# Side-chain recognition between a nanobody and a flavodoxin-like domain

The target was a flavodoxin-like domain-containing protein from Bacillota, possibly represented by just one domain. The site combined a helical surface rich in leucine and phenylalanine with neighboring loops bearing polar, charged and hydrophobic side chains.

Target sequence: MKALVVYDSIFGNTEKIAQAIGDSLGSQESVEIVRVTDLKTGQLADVNLLIVGSPTRAFKPTKAIVDFLIKIPLNALNGVNVVAFDTRINSTDVNSRLLNGFVRIFGYAAKPIADKLEKKGGKLIIQPEGFYVKESEGPLKEGELDRAADWIKTAI

Starting nanobody: EVQLVESGGGLVQPGGSLRLSCAASGYSVSNLAMGWYRQAPGKGREFVAAIVDPGRISYADSVKGRFTISRDNSKNTVYLQMNSLRAEDTAVYYCAALILRSPIRDYWGQGTQVTVSS

Predicted complex (target, then binder):
């Protein structure tokens, strides 16, 4: 099984989650972990499991992740298992009622990522998941690296 | 540091139109998630409309097709165009803004009254 983890990260938090996911898989399978801006032409070839992650920025994935998803040809992910994740603030951890409301309205990055992967032919094998940062720039909440490693194992 | 000033409220007949303005200062509206909420007498504050950027707009079901939120970055102002007004739209309308960087902060205007009455 060949797995590819494609991520973007602004403050390092999503990168740490991507690495934890890839390390959890790597003892059993061929796993590559790549920042979206470093992704090479043809690197999706022969991939069985595609995992895409982004921080949530203004209730959506980063532009680099959006551009990557748009560029995937229609049906290019047929037969590919897909997974989406994001990093996010827990709105109950900050004193912001508007953030709570806007999150309900606009959501997080992982859902749009998953939807686009499915539109490109991917089979979503686990519900999209978010991993918490303490503040907009981090750090990750304690235990989130372990939770990410455990989470991806439930999908395979 | 962010200040929001609403204007454009008033008394209007059912079926009429009003345009609310929310002028922001202290921060660029292009870097804010902004919205409109309303509070009728004896009721809680309810969501009306929100804009994060031109492609990310949402409306409450009760106002879809009648209200339009828009943003003018050159005037640092967000608008709510309200058409086909009904008695149920009577409320104080509040502009709200959210800064999405640390520290995350909510800002509210003082509100503008809209009264829909024959």
């Amino acid at each position: 099984m060949k797995a590819l983890v494609v991520y973007d990260s602004i403050f390092g938090n999503t990168e740490k989650i991507a690495q934890a996911i890839g390390d959890s898989l790597g003892s059993q399978e061929s796993v590559e972990i790549v920042r979206v801006t470093d992704l090479k032409t043809g690197q999706l070839a022969d991939v069985n499991l595609l995992i895409v992650g982004s921080p949530t920025r203004a209730f959506k994935p980063t532009k680099a992740i959006v551009d990557f998803l748009i560029k995937i040809p229609l049906n290019a992910l047929n037969g590919v298992n897909v997974v989406a994740f994001d990093t996010r603030i827990n709105s109950t951890d900050v004193n912001s009622r508007l953030l709570n409301g806007f999150v309900r309205i606009f959501g997080y990055a992982a859902k749009p990522i998953a939807d686009k992967l499915e539109k490109k032919g991917g089979k979503l094998i686990i519900q999209p998941e978010g991993f918490y940062v303490k503040e907009s720039e981090g750090p990750l909440k304690e235990g989130e690296l372990d939770r990410a490693a455990d989470w991806i194992k439930t999908a395979i | 540091e962010v200040q929001l000033v609403e204007s454009g409220g008033g008394l209007v007949q059912p079926g009429g139109s009003l345009r609310l303005s929310c002028a922001a200062s202290g921060y660029s509206v292009s870097n804010l998630a902004m919205g409109w909420y309303r509070q009728a007498p004896g009721k809680g504050r309810e969501f009306v409309a929100a804009i994060v950027d031109p492609g990310r707009i949402s409306y409450a079901d009760s106002v879809k097709g009648r209200f339009t939120i828009s943003r003018d970055n050159s005037k640092n102002t967000v608008y709510l165009q309200m058409n086909s007004l009904r008695a149920e739209d009577t409320a104080v309308y509040y502009c709200a803004a959210l800064i999405l960087r640390s520290p995350i902060r909510d800002y509210w205007g003082q509100g503008t009254q809209v009264t829909v009455s024959s």

Residues were numbered sequentially along each chain, without an antibody numbering scheme. All structures and effects on binding came from computation, not experiment. Each design introduced mutations into the incumbent, the best nanobody so far, and was compared with it.

## 1. Ala96Val

Ala96Val, in CDR3, left predicted binding essentially unchanged. Both side chains rested against target Leu98, so the added bulk found no new partner. The starting nanobody remained the incumbent.

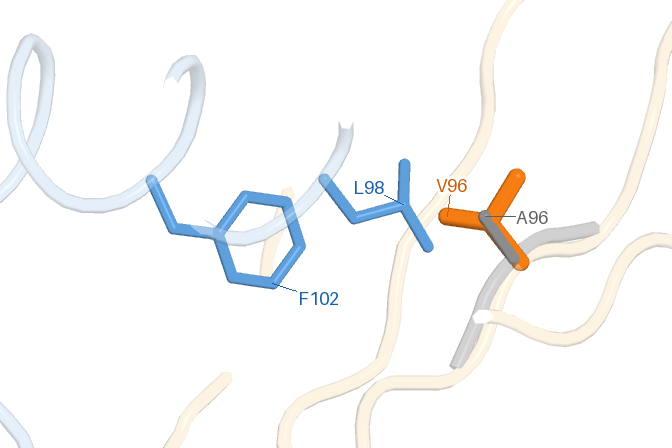
Ala96Val beside target Leu98 and Phe102, with the old side chain gray, the new one orange and target residues blue. Throughout, dashed lines are the polar contacts of just the one model drawn; some don't hold up in repeat predictions, and the text doesn't count them.

## 2. Asp106Leu

Asp106Leu, also in CDR3, was expected to reduce affinity sharply. Aspartate had hydrogen-bonded to target Ser96 and the backbone of target Arg97 and Leu98, probably capping the start of a helix. Leucine packed against target Leu98, Leu99 and Phe102 but could not form those bonds, and binder Asp53 lost its salt bridge to target Lys60.

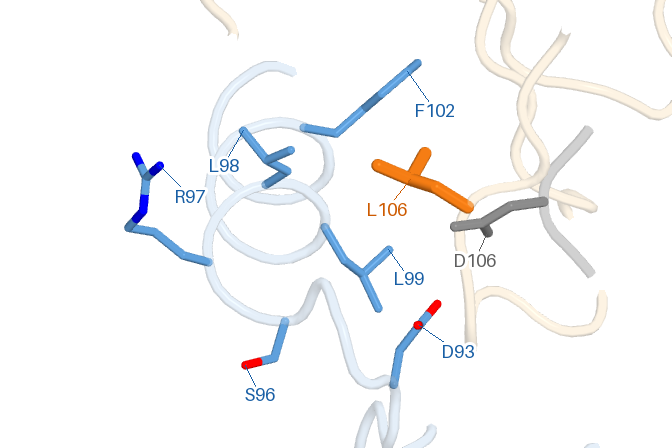
Asp106Leu with target Ser96, Arg97, Leu98, Leu99 and Phe102.

## 3. Arg56Gln

With Arg56Gln in CDR2, predicted binding was improved, and this design became the incumbent. Arginine had hydrogen-bonded to the backbone of target Phe59 and Phe106, but held its positive charge near target Lys60. Glutamine kept the packing on target Phe106 and bonded to the backbone of target Ala58 instead. Relief of charge repulsion was the likely benefit.

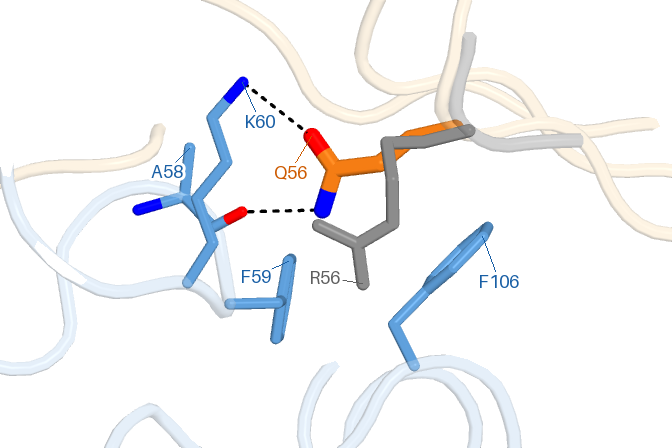
Arg56Gln with target Ala58, Phe59, Lys60 and Phe106.

## 4. Ala50Gly, Ser58Gly and Ser102Tyr

Ala50Gly, Ser58Gly and Ser102Tyr together ranked lower and were discarded. The CDR2 glycines largely gave up the packing of Ala50 on target Phe102 and Phe106, and of Ser58 on target Phe106. In CDR3, tyrosine lay against target Glu135 but lost serine's side-chain hydrogen bonds to target Glu135 and Ser136. Any of these losses could have mattered.

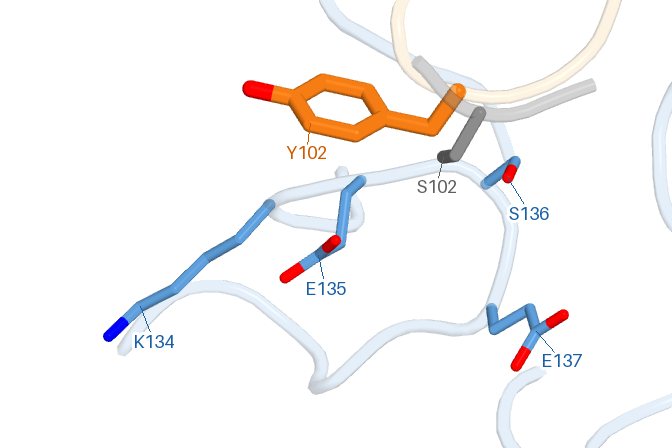
Ser102Tyr with target Lys134, Glu135, Ser136 and Glu137.

## 5. Ala33Ser, Leu100Val and Asp106Thr

Ala33Ser, Leu100Val and Asp106Thr came out behind in the prediction. Serine in CDR1 preserved the contact with target Phe102, while the shorter valine in CDR3 held target Phe59 but no longer reached target Ala58. Threonine, although polar, reproduced none of aspartate's hydrogen bonds, a plausible cost that this combination could not isolate.

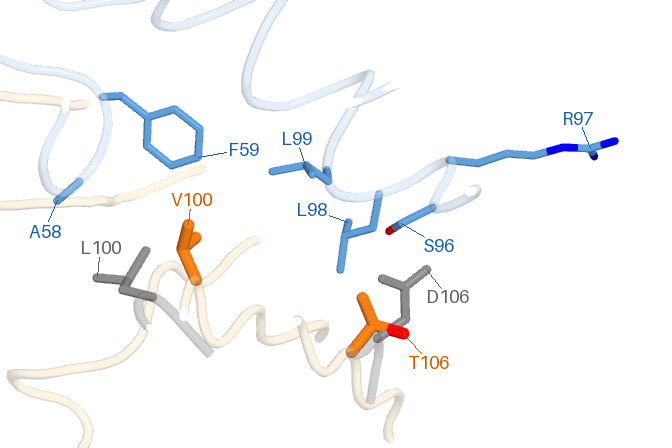
Asp106Thr and Leu100Val with target Ala58, Phe59, Ser96, Arg97 and Leu98.

## 6. Val52Gln, Ala97Val and Ile104Thr

The combination of Val52Gln, Ala97Val and Ile104Thr was predicted to be deleterious. In CDR2, Gln52 exchanged contact with target Phe59 for target Ala58, while CDR3 position 97 stayed marginal to the interface. Nearby, Ile104 had packed against target Ile89, Val94 and Leu99; threonine hydrogen-bonded to target Glu135 instead. The new polar contacts apparently did not repay the design's losses.

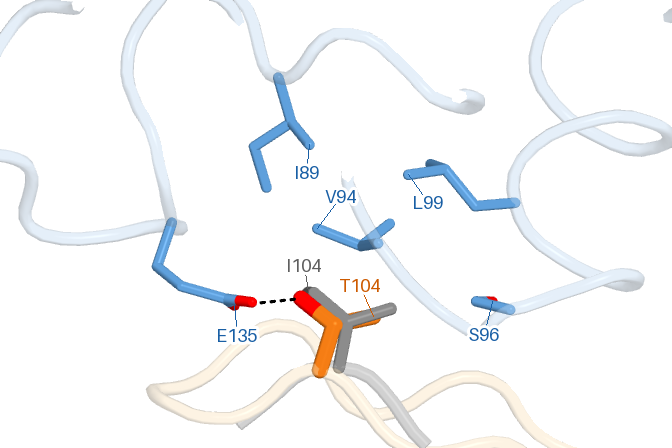
Ile104Thr with target Ile89, Val94, Leu99 and Glu135.

## 7. Ala33Pro

Ala33Pro, in CDR1, was predicted to be neutral and was not kept. Proline retained alanine's contact with target Phe102 and added target Phe59. Elsewhere, binder Ile104 lost target Leu99 and binder Tyr37 lost target Phe102, so gains and losses may have cancelled.

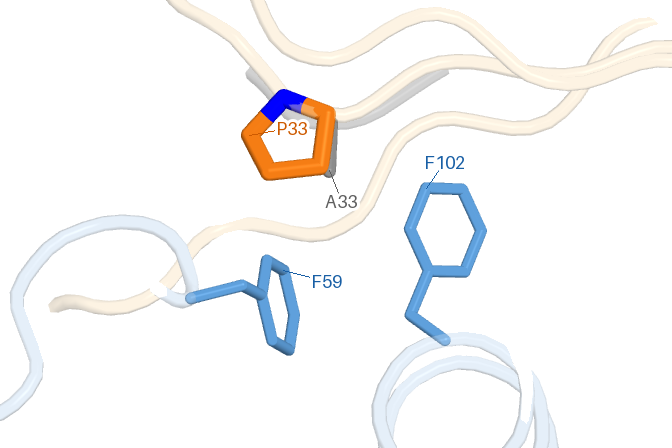
Ala33Pro with target Phe59 and Phe102.

## 8. Asp106Tyr

For Asp106Tyr, predicted binding was greatly reduced. The ring still lay against target Ser96 and Leu98, but aspartate's hydrogen bonds disappeared. As with leucine, nonpolar contact seemed a poor substitute for a compact carboxylate facing backbone amides.

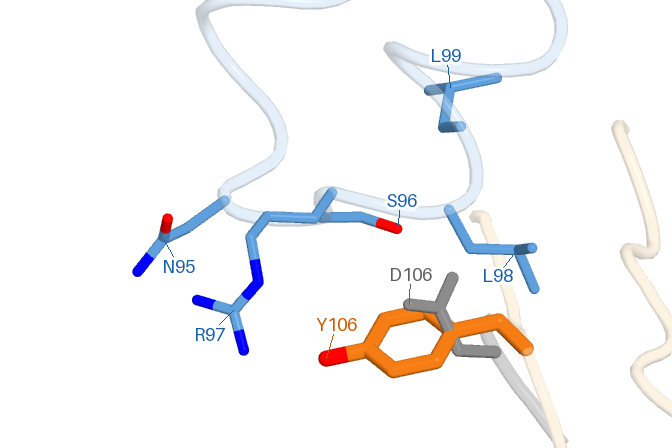
Asp106Tyr with target Ser96, Arg97, Leu98 and Leu99.

## 9. Ile99Arg, Ser102Asn and Arg105Lys

Ile99Arg, Ser102Asn and Arg105Lys, all in CDR3, were together expected to enhance affinity, and all passed into the new incumbent. Positions 99 and 105 had no persistent target contact before or after. Asparagine, like serine, hydrogen-bonded to target Glu135 and Ser136, and it also packed against the latter.

The backbone of binder Arg101 gained hydrogen bonds to target Arg57 and Ser136, and binder Pro103 reached target Ile89. The loop may have seated better, although no single mutation could be credited.

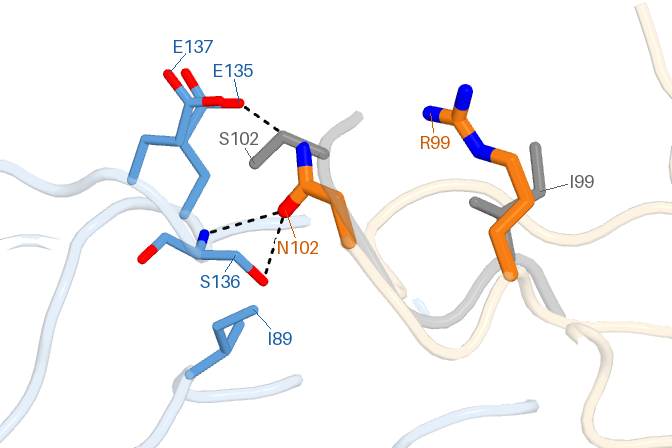
Ser102Asn and Ile99Arg with target Ile89, Glu135, Ser136 and Glu137.

## 10. Ala33Tyr, Ala50Ser and Asn102Tyr

Ala33Tyr, Ala50Ser and Asn102Tyr ranked far lower. Tyr33 extended its reach to target Ala58 and Phe59, but Ser50 lost target Phe106, and Tyr102 merely packed against target Glu135 where asparagine had hydrogen-bonded. The salt bridge from binder Asp53 also broke. The larger side chains may have displaced the binding loops.

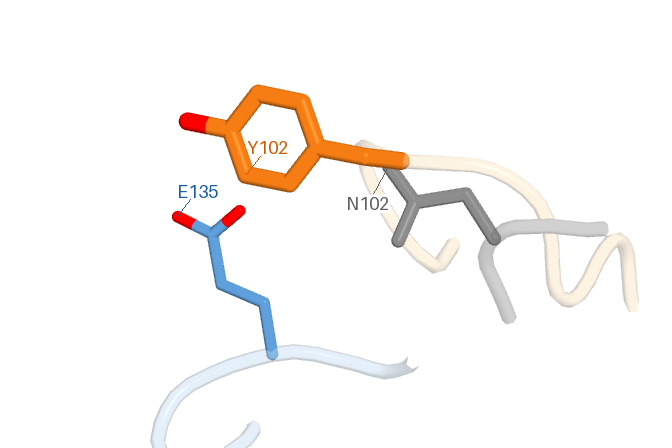
Asn102Tyr beside target Glu135, with the old binder laid onto the new pose.

## 11. Ser58Phe

Ser58Phe, in CDR2, made no clear difference to predicted binding, and the incumbent stood. Phenylalanine kept serine's contact with target Phe106 and added target Ile105. The position evidently had room for a ring without needing one.

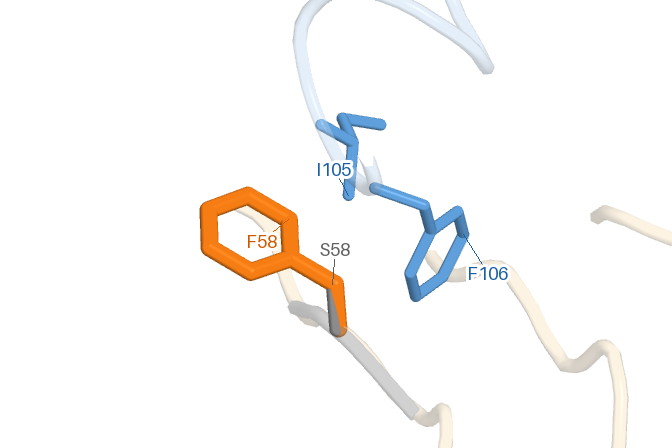
Ser58Phe with target Ile105 and Phe106.

## 12. Asp53Ser, Ile57Leu and Ser58Thr

Asp53Ser, Ile57Leu and Ser58Thr, all in CDR2, ranked level with the incumbent and were not retained. Ser53 gave up the salt bridge to target Lys60, Leu57 only grazed target Phe106 as isoleucine had, and Thr58 added contact with target Ile105. The salt bridge was either dispensable or compensated for.

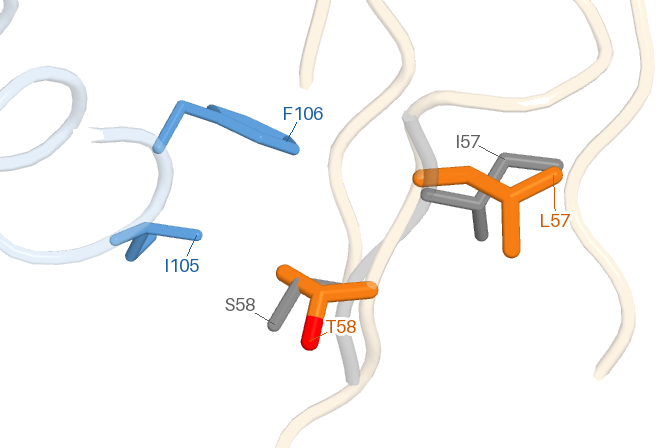
Ser58Thr and Ile57Leu with target Ile105 and Phe106.

## 13. Gln56Leu, Ile57Thr and Asp106Leu

Gln56Leu, Ile57Thr and Asp106Leu fell far behind in the prediction. The complex could not be modelled reliably, so no new contacts could be assigned. Leucine side chains could not supply the hydrogen bonds of Gln56 or Asp106, and Asp106Leu had already been costly alone, making it the leading suspect.

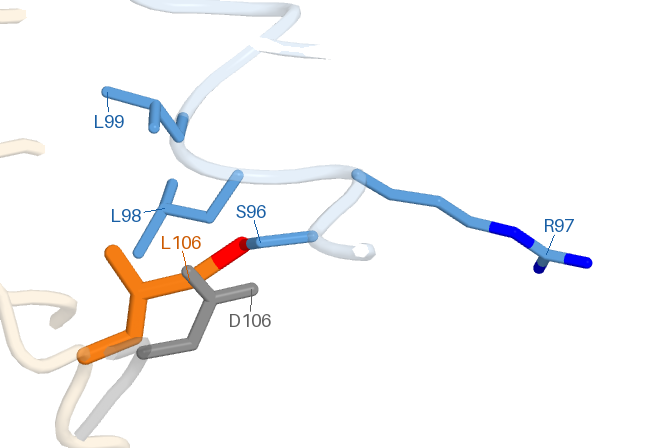
Asp106Leu with target Ser96, Arg97, Leu98 and Leu99.

## 14. Ala97Pro

Ala97Pro was predicted to be strongly deleterious, and its binding orientation was uncertain. Alanine had only brushed target Leu98, so direct contacts offered no explanation. Proline restricts the backbone and lacks an amide hydrogen, and it may have distorted the base of CDR3.

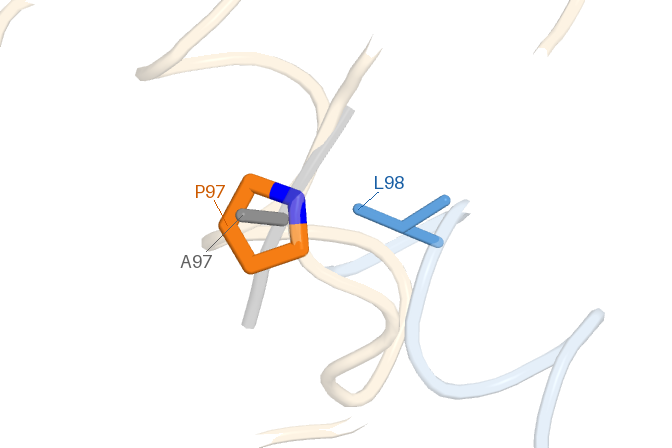
Ala97Pro near target Leu98, with the variant laid onto the earlier design's pose.

## 15. Val52Gln

Val52Gln, now alone, was expected to reduce affinity. Valine had nestled among target Phe59, Phe102 and Phe106. Glutamine lost target Phe102 and hydrogen-bonded to the backbone of target Ala58, while binder Gln56 lost its own bond there. A polar group had thus entered an aromatic cluster with no apparent net gain in hydrogen bonding.

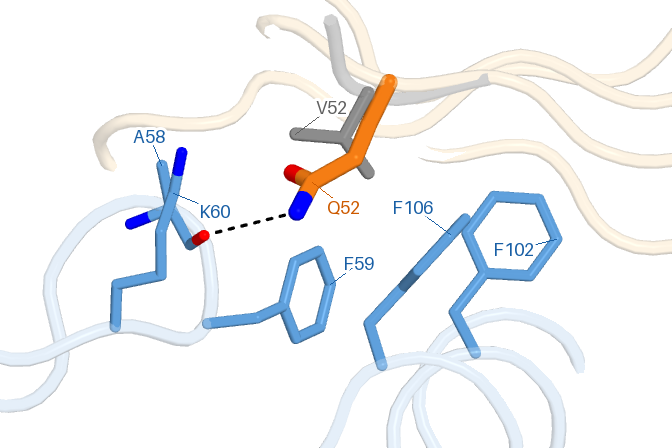
Val52Gln with target Ala58, Phe59, Phe102 and Phe106.

## 16. Pro103Trp

Pro103Trp, in CDR3, ranked much lower. Proline had packed against target Ile89 and Leu99. Tryptophan kept the latter, reached target Val94 and hydrogen-bonded to target Ser96, but target Ile89 lost contact with both this position and binder Ile104. Binder Asn102 also lost hydrogen bonds, suggesting that added bulk or lost rigidity had shifted the loop.

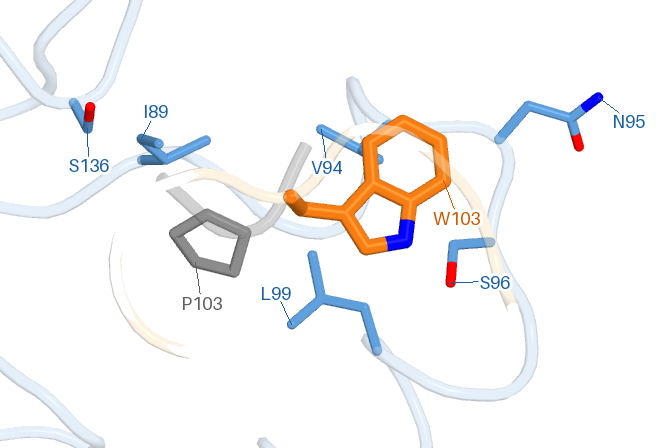
Pro103Trp with target Ile89, Val94, Ser96, Leu99 and Ser136.

## 17. Ile57Ser

With Ile57Ser, predicted binding was reduced. Both residues lay at the fringe of target Phe106, so local contacts did not explain the result. Binder Arg101 lost its bond to target Arg57 and binder Ile104 left target Ile89, hinting that a hydrophobic residue at this CDR2 position supported the pose indirectly.

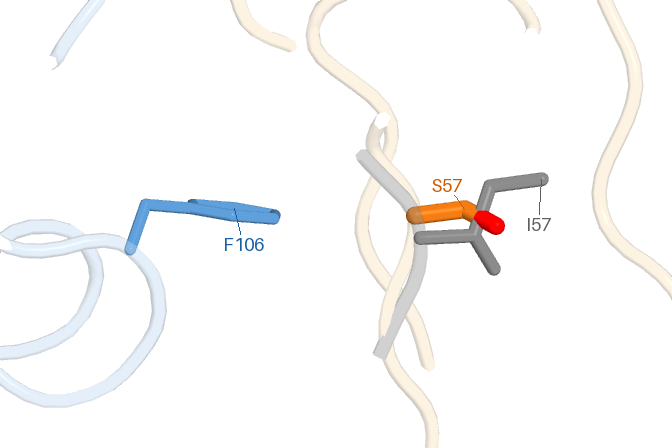
Ile57Ser beside target Phe106.

## 18. Gln56Met, Arg99Pro and Lys105Tyr

Gln56Met, Arg99Pro and Lys105Tyr were jointly neutral in the prediction, leaving the incumbent in place. Methionine gave up the hydrogen bond to target Ala58 but packed against target Lys60 and Phe106, consistent with charge removal having mattered most at this position. Positions 99 and 105 still made no lasting target contact.

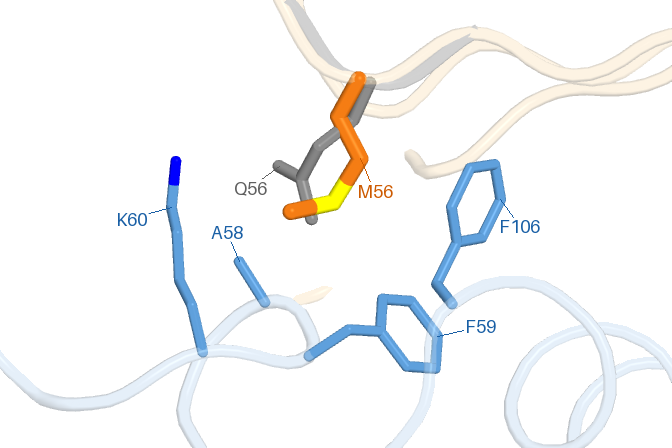
Gln56Met with target Ala58, Phe59, Lys60 and Phe106.

## The resulting nanobody

Design 9 was the best overall. It carried Arg56Gln, Ile99Arg, Ser102Asn and Arg105Lys, ranked far above the starting nanobody in predicted binding, and had a confidently modelled interface.

Final sequence: EVQLVESGGGLVQPGGSLRLSCAASGYSVSNLAMGWYRQAPGKGREFVAAIVDPGQISYADSVKGRFTISRDNSKNTVYLQMNSLRAEDTAVYYCAALRLRNPIKDYWGQGTQVTVSS

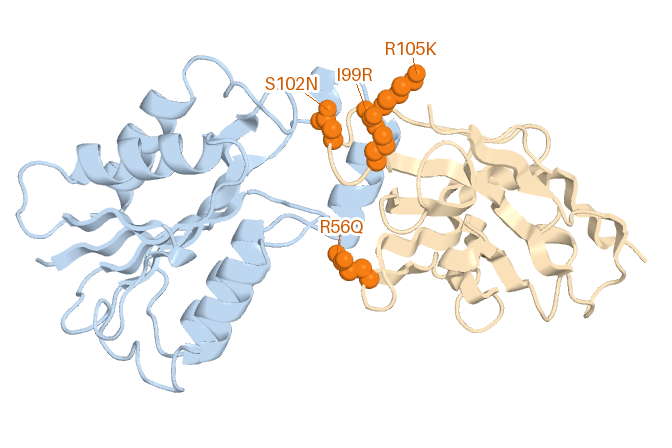
The final complex, with the target pale blue, the binder pale orange and side chains that differ from the start as orange spheres.

## What the predictions favored

The clearest preference was for binder Asp106, hydrogen-bonded to target Ser96 and the adjoining helix backbone. Every design that replaced it ranked lower.

The target's aromatic cluster of Phe59, Phe102 and Phe106 was met by compact nonpolar residues at binder positions 33, 50 and 52, with valine preferred over glutamine at 52. Binder Leu98, Leu100, Pro103 and Ile104 extended the hydrophobic contact, supported by framework Tyr37 and Phe47, although most of these were not tested singly.

Around this core, the predictions favored an uncharged side chain at binder position 56, near target Lys60, and a small hydrogen-bonding one at 102, facing target Glu135 and Ser136. Binder positions 58, 96, 99 and 105 tolerated some variation.

The changes to avoid in the binder were proline at 97, tryptophan at 103, serine at 57 and, on evidence from combinations only, tyrosine at 102. Extra bulk brought no predicted gain, and the models disfavored it most where it disrupted existing hydrogen bonds.